Client: My target is a two-component system response regulator from Burkholderiales, and the site is a mostly helical patch with adjoining loops.

The target sequence is: MRTLFVEDNAELREQIGELLAEEGLAVVDCDCAEDALRLYTTQRFDLVITDVSLPQMSGIDLARAILRAQPGAWVVFLSGYALGENLSSFGPHVRALLKPFELEQLQALVEAVRASCSLRA

The starting nanobody is: EVQLVESGGGLVQAGGSLRLSCVASGIIDDLKMMAWYRQPPGNERDWVATIVDSITVYADSVKGRFTVSRDNAKNTLYLQMNSLEPEDTATYYCWDKQREIWGQGTLVTVSS

Predicted structure:
């Protein structure tokens, strides 16, 4: 699964990126939402994983732009705080992981995306 | 069937301006995820700009000189190109990411 990973902190981007790759994801990372939009239109992605707190444009703003164009897109927010109640208002495939998260939580999300991609075939 | 047709290309002197149009025929919905690319003579197709919903992003080489806009009522994407340089000489293409279709291109030639 080709995954766009957006995290502005270089150390976290490296650490979480390695964890995602160990789960079998083909990770393309970047450090801001603007570059993420460029990458999203130039390449094909099955999953977007974004930190909420990004410089200038937030991960929430990034997700809204993508989801308004592609409501069925898989988006996972990484957040140090609870995002509030209504992730379903963003779209049917929007999830959140509260940092720090357990490996099992990440593995469960990856499997849900894999199952969804297989049904499209 | 959806087709993209670019227009507005031509010959212009350095420092001049052009506005390109990309008209989508057969469109049922908005043009929500679109991009402009350009292919200089004898070279690969390069990314110029992207628009997703209302957000625009530009390549560094055109930032501040080029502006993307969209008129959903007309199913048209625009590229306003100002302060043109000879290095901007290329065939310009629009790209619809959602439908994965390219336009046929419009040639822009910038003379020194």

How do they meet?

Consultant: All structures and binding effects here are computed, not measured. Numbering runs sequentially along each chain, without an antibody scheme. The binder's M33, T50, W95 and K97 gather around target T41, while binder D53 forms a salt bridge with target R68. This design is our first baseline, and mutations always refer to the binder.

Client: True or false: with T50I/V52P/I55L, the nanobody no longer binds as well as the baseline.

Consultant: True, predicted binding is far weaker. In the baseline's CDR2, T50 hydrogen-bonds to target T41, while V52 and I55 rest against target L37. The variant has no reliable placement. Isoleucine lacks the hydroxyl and proline may distort the loop, but their effects cannot be separated.

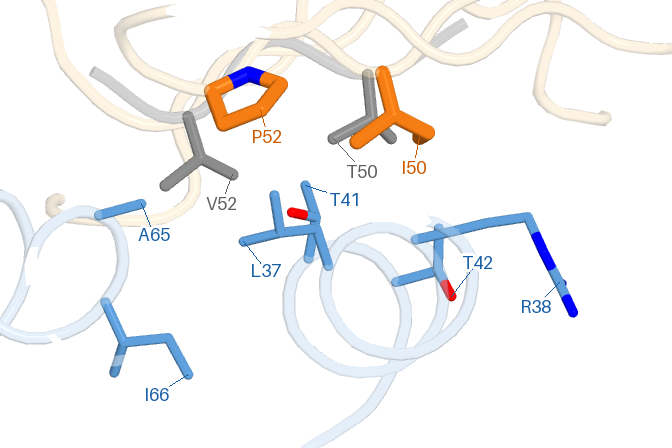
T50I and V52P near target L37, T41 and A65, with old side chains gray, new ones orange and target residues blue. Only one of the repeated predictions is pictured each time, with dashes for its possible hydrogen bonds; a bond that most other predictions lack is treated as absent in the text.

Client: True or false: K32Q/V52Y strengthens binding.

Consultant: False; modelled binding weakens greatly. K32 in CDR1 bonds to the backbone of target R68, and V52 sits against target L37 and A65. Afterward, no convincing complex emerges. Tyrosine may be too bulky there, though losing the lysine could also matter.

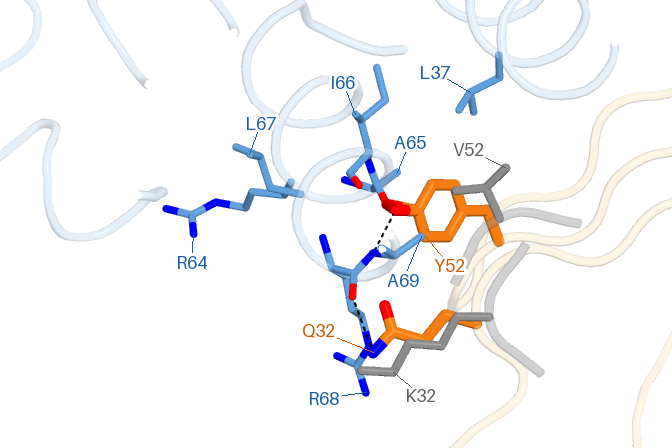
V52Y and K32Q beside target L37, A65, R68 and A69.

Client: Is L31D/K97S tolerated without loss of affinity?

Consultant: Yes, predicted affinity even improves, making this the baseline. L31 has no steady contact, whereas D31 meets target R68. In CDR3, K97 touches target T41 and bonds to the Q43 backbone; S97 instead bonds to the target's T41 backbone and, through its own backbone, to R44. Binder Y37 also gains contact with target T42. A small hydroxyl plausibly suits this helix end, but either mutation could supply the gain.

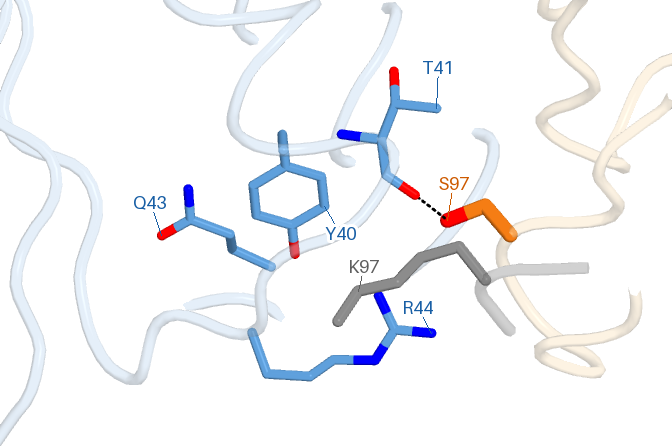
K97S beside target T41, Q43 and R44.

Client: Is the S97L variant a weaker or stronger partner?

Consultant: Far weaker, the prediction says. Leucine cannot replace serine's side-chain hydrogen bond to the target T41 backbone, and no dependable pose remains. Since the longer, flexible lysine fits in the starting design, the trouble may be branched, nonpolar bulk beside polar backbone atoms.

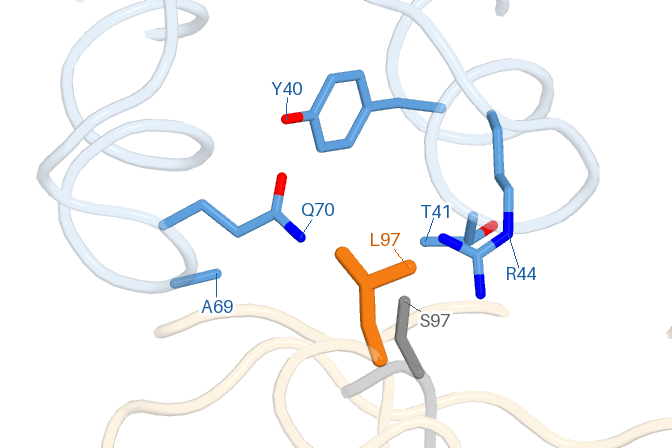
S97L near target Y40, T41 and R44.

Client: Is D31Q/M33V/W95E worse at binding than the baseline?

Consultant: Yes, it is computed to be much worse. D31 touches target R68, M33 nestles among target L37, Y40 and A69, and W95 covers target T41 and T42 while bonding to the T41 backbone. The variant's placement is uncertain. Shortening methionine and swapping tryptophan for a charge probably strip away central packing.

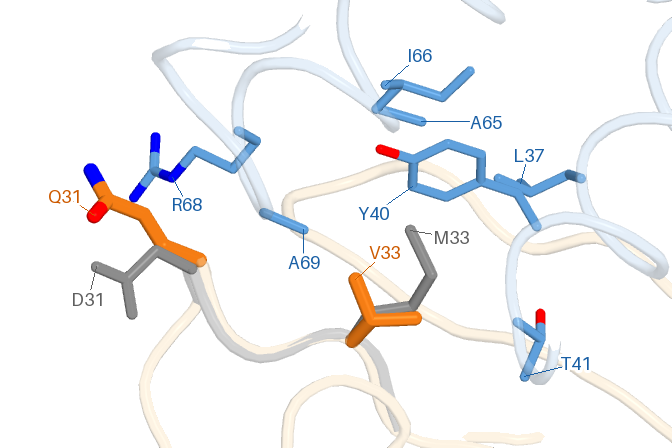
M33V and D31Q laid onto the earlier pose, near target L37, Y40, R68 and A69.

Client: True or false: with D30Q/D31P, binding falls below the baseline.

Consultant: True, it is expected to bind less well. D30 grazes target R68 and D31 lies against it, but neither replacement holds a steady contact. Neighbors shift too, with binder V52 losing target R68 and binder K32 gaining a bond to its backbone. Lost negative charge or a stiffer CDR1 could be responsible.

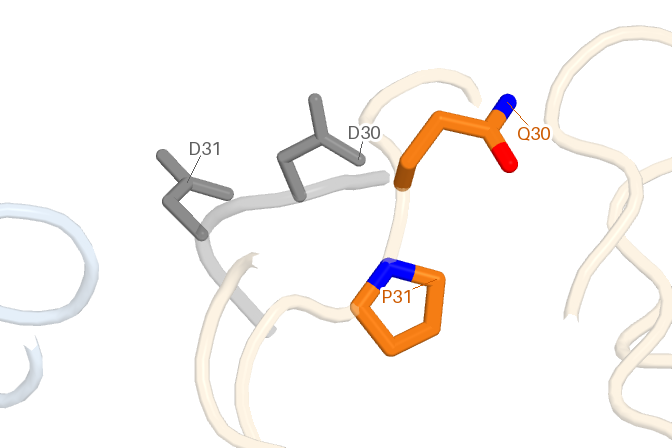
D31P and D30Q, with the old binder laid onto the new pose and no target residue close enough to draw.

Client: True or false: T50P/S97Y strengthens binding.

Consultant: False; predicted binding gets far weaker. P50 touches target R38 and T41 but loses threonine's hydrogen bond. Y97 trades the bond to the target's T41 backbone for bonds to R44 and the Q43 backbone. Those new contacts apparently cannot make up for the bonds lost at target T41, though proline may also strain its strand.

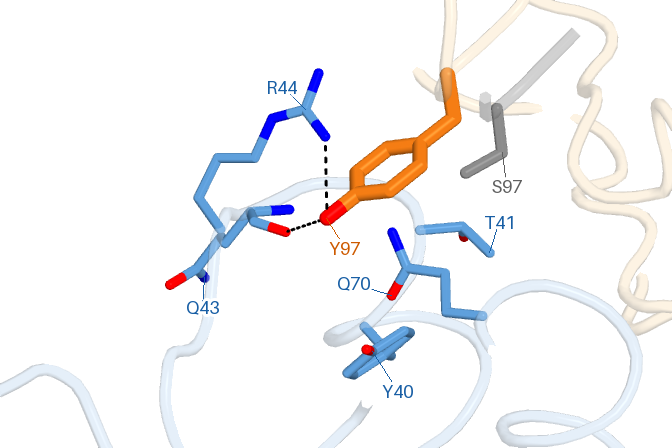
S97Y among target T41, Q43 and R44.

Client: Is M33I/S54E/S97L tolerated without loss of affinity?

Consultant: No, computed affinity drops sharply. M33 and S97 engage the target's helix around Y40 and T41, while S54 has no stable partner. The variant finds no credible fit. S97L is already damaging alone, so this says little about the other mutations.

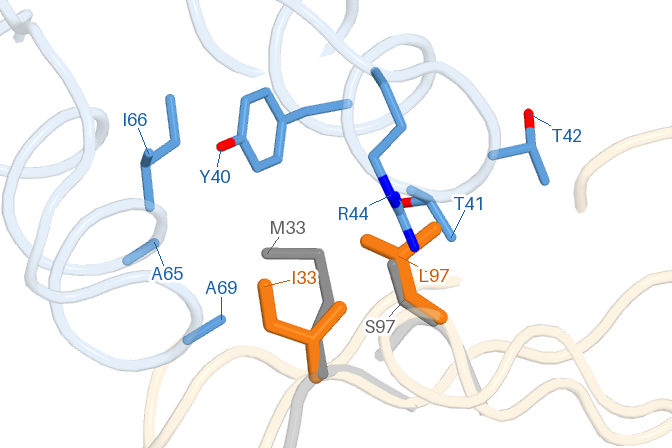
M33I and S97L laid onto the earlier pose, near target Y40, T41, R44 and A69.

Client: Does V52P alone make a weaker or stronger partner?

Consultant: A far weaker one, by prediction. V52 leans on target A65 and R68, and with proline the binder has no settled position. Proline is similar in size but restricts the backbone and removes its amide hydrogen, so CDR2 may lose its shape.

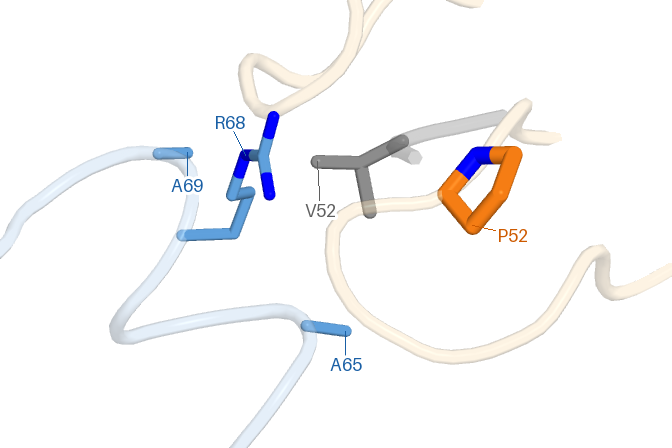
V52P laid onto the earlier pose, beside target A65, R68 and A69.

Client: Is E100R worse at binding than the baseline?

Consultant: No, it is predicted to be better and becomes the baseline. E100 in CDR3 forms a salt bridge with target R44. R100 stays against that residue despite their like charges and adds a hydrogen bond to the target T42 backbone, while binder S97 loses its backbone bond to target R44. Arginine's reach to the backbone may outweigh those costs, which charge alone would not suggest.

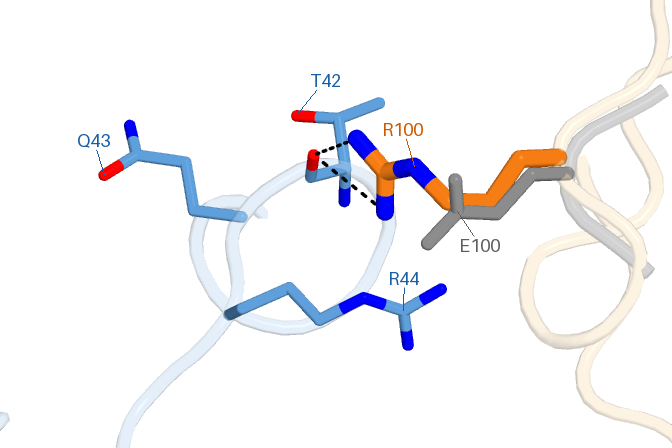
E100R beside target T42, Q43 and R44.

Client: True or false: with D30S/T56K/V57I, the nanobody no longer matches the baseline.

Consultant: True, modelled binding is weaker. S30 loses aspartate's faint touch on target R68, and position 56 has no steady contact either way. Binder I57 keeps valine's contacts with target E34 and L37 but exchanges target M57 for R38. These small shifts do not clearly explain the loss.

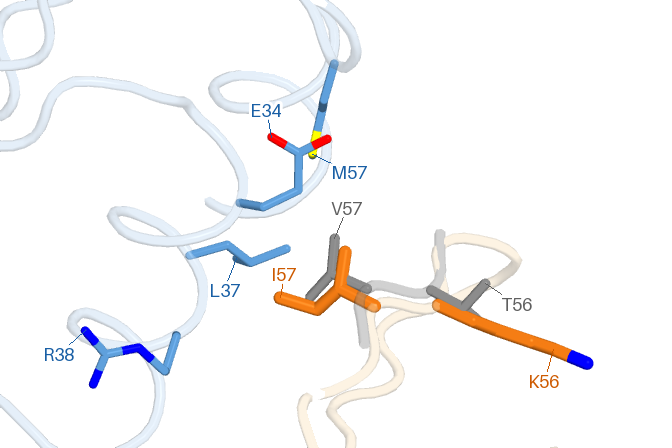
V57I and T56K with target E34, L37, R38 and M57.

Client: True or false: D31L/M33N/R100Y strengthens binding.

Consultant: False; expected binding falls steeply. The original residues reach target R68, the patch around Y40 and the T42 backbone, respectively, and the variant yields no trustworthy arrangement. Short, polar asparagine seems ill suited to that largely nonpolar patch, but it is not tested alone.

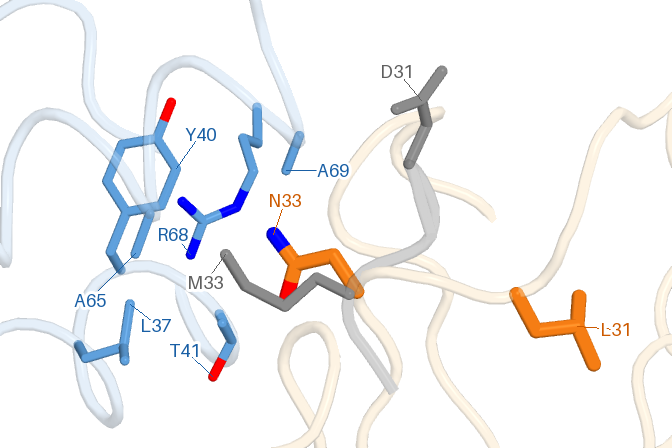
M33N and D31L near target L37, Y40, R68 and A69.

Client: Is D31S/V57I/Q98N tolerated without loss of affinity?

Consultant: Yes, and computed affinity improves, so this becomes the baseline. S31 only brushes target R68 and A69, a lighter contact than aspartate's. I57 again swaps target M57 for R38, and N98 keeps glutamine's bond to the target A69 backbone. The shorter amide might hold that bond more rigidly, but the contacts do not reveal the cause, and V57I also appears in a losing variant.

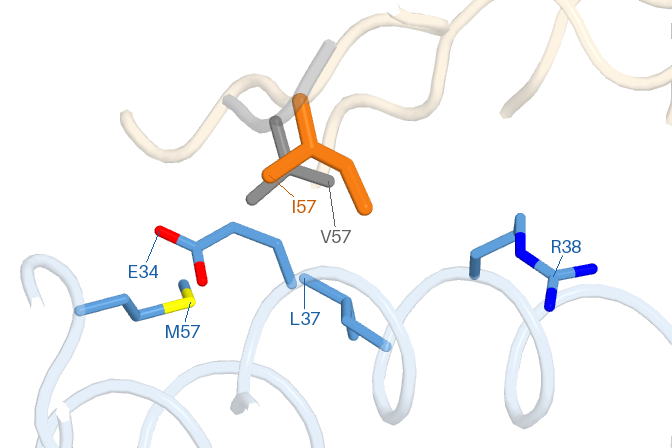
V57I beside target E34, L37, R38 and M57.

Client: Is T50A/V52I/R100F a weaker or stronger partner?

Consultant: Much weaker, it appears from the prediction. Alanine and phenylalanine cannot make the side-chain bonds that T50 and R100 offer to target T41 and T42, and isoleucine may crowd target A65. With no well-defined complex, the blame cannot be divided.

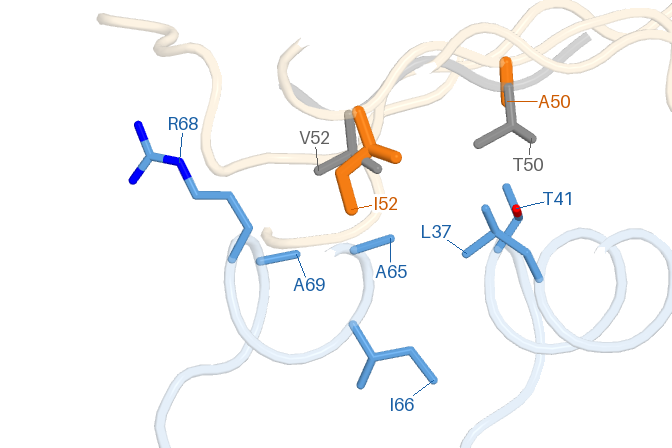
V52I and T50A laid onto the earlier pose, near target T41, A65 and R68.

Client: Is M33I/I57V/S97K worse at binding than the baseline?

Consultant: Yes, far worse in the model. M33 fits against target L37, Y40, T41 and A69, while I57 and S97 hold the same helix around target R38 and T41. The variant cannot be placed reliably. V57 and K97 both occur in the starting interface, so suspicion falls on branched I33, without proof.

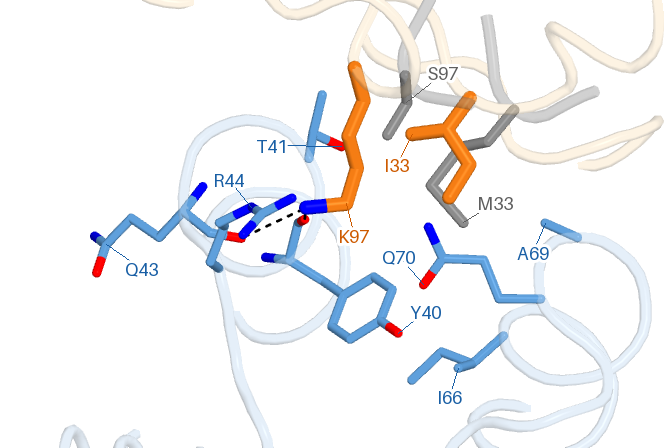
M33I and S97K near target Y40, T41, Q43 and A69.

Client: True or false: with D53W/I57Q, binding no longer equals the baseline's.

Consultant: True, it is predicted to be far poorer. Tryptophan cannot keep D53's salt bridge to target R68, and glutamine puts a polar group where I57 meets target L37. No clear binding mode survives, and either change could be the cause.

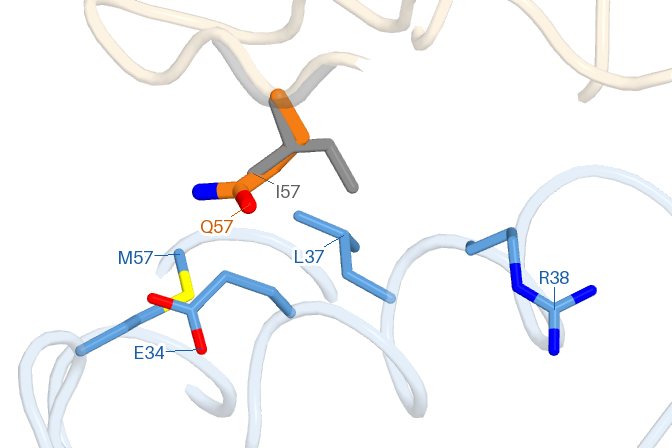
I57Q laid onto the earlier pose, beside target E34, L37 and R38.

Client: True or false: S31G/D53Q/W95F strengthens binding.

Consultant: False; computed binding is much weaker. G31 skims the target much as serine does. Q53 still touches target R68 without the salt bridge, and F95 still covers target T41 and T42 without tryptophan's bond to the backbone. Although binder R100 gains a bond to the target T41 backbone, the result suggests that packing alone cannot replace those polar links.

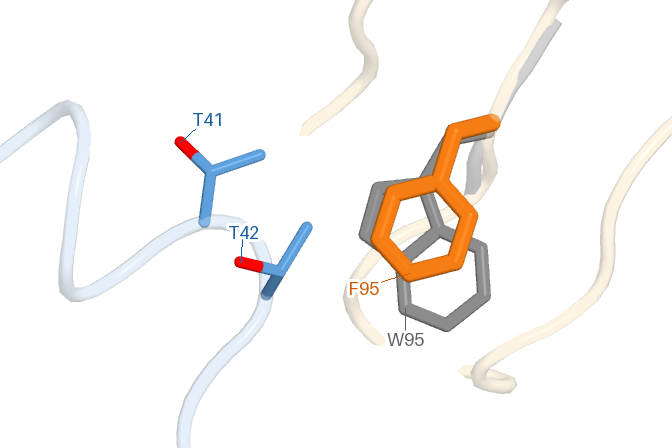
W95F beside target T41 and T42.

Client: Which design is best overall?

Consultant: The one carrying L31S/V57I/K97S/Q98N/E100R relative to the start. It is predicted to bind far better than the starting nanobody, with a confidently modelled interface.

Its sequence is: EVQLVESGGGLVQAGGSLRLSCVASGIIDDSKMMAWYRQPPGNERDWVATIVDSITIYADSVKGRFTVSRDNAKNTLYLQMNSLEPEDTATYYCWDSNRRIWGQGTLVTVSS

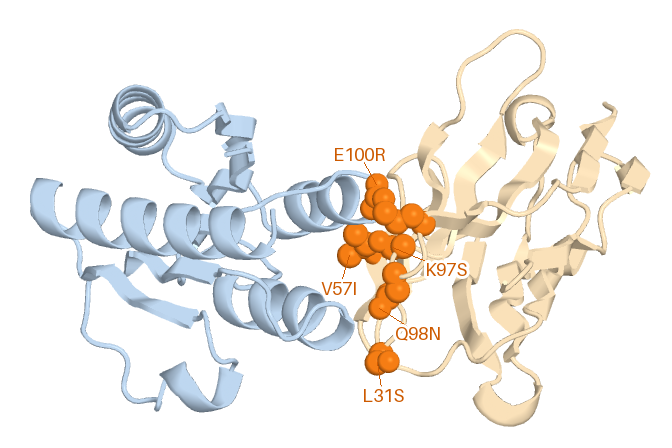
The whole final complex, with the target pale blue, the binder pale orange and side chains that differ from the start as orange spheres.

Client: What does this target want from a binder?

Consultant: The predictions favor hydrogen-bond donors around the helix end at target T41 and T42: the binder's T50 and S97 hydroxyls, W95 indole and long R100. Across the site, they favor an acidic binder D53 against target R68 and an amide at binder 98 for the target A69 backbone. Nonpolar packing comes from the binder's flexible M33, compact V52 and aliphatic I55 and I57, flanked by framework Y37 and W47. Binder position 31 is more permissive, with aspartate and serine both appearing in improved designs.

The clearest things to avoid are leucine at 97 and proline at 52, each unfavorable alone. Combined mutations also argue, less directly, against replacing M33, enlarging V52 or removing the polar links of T50, D53 and W95. Near target R44, the predictions favor reaching the neighboring backbone over simply pairing opposite charges.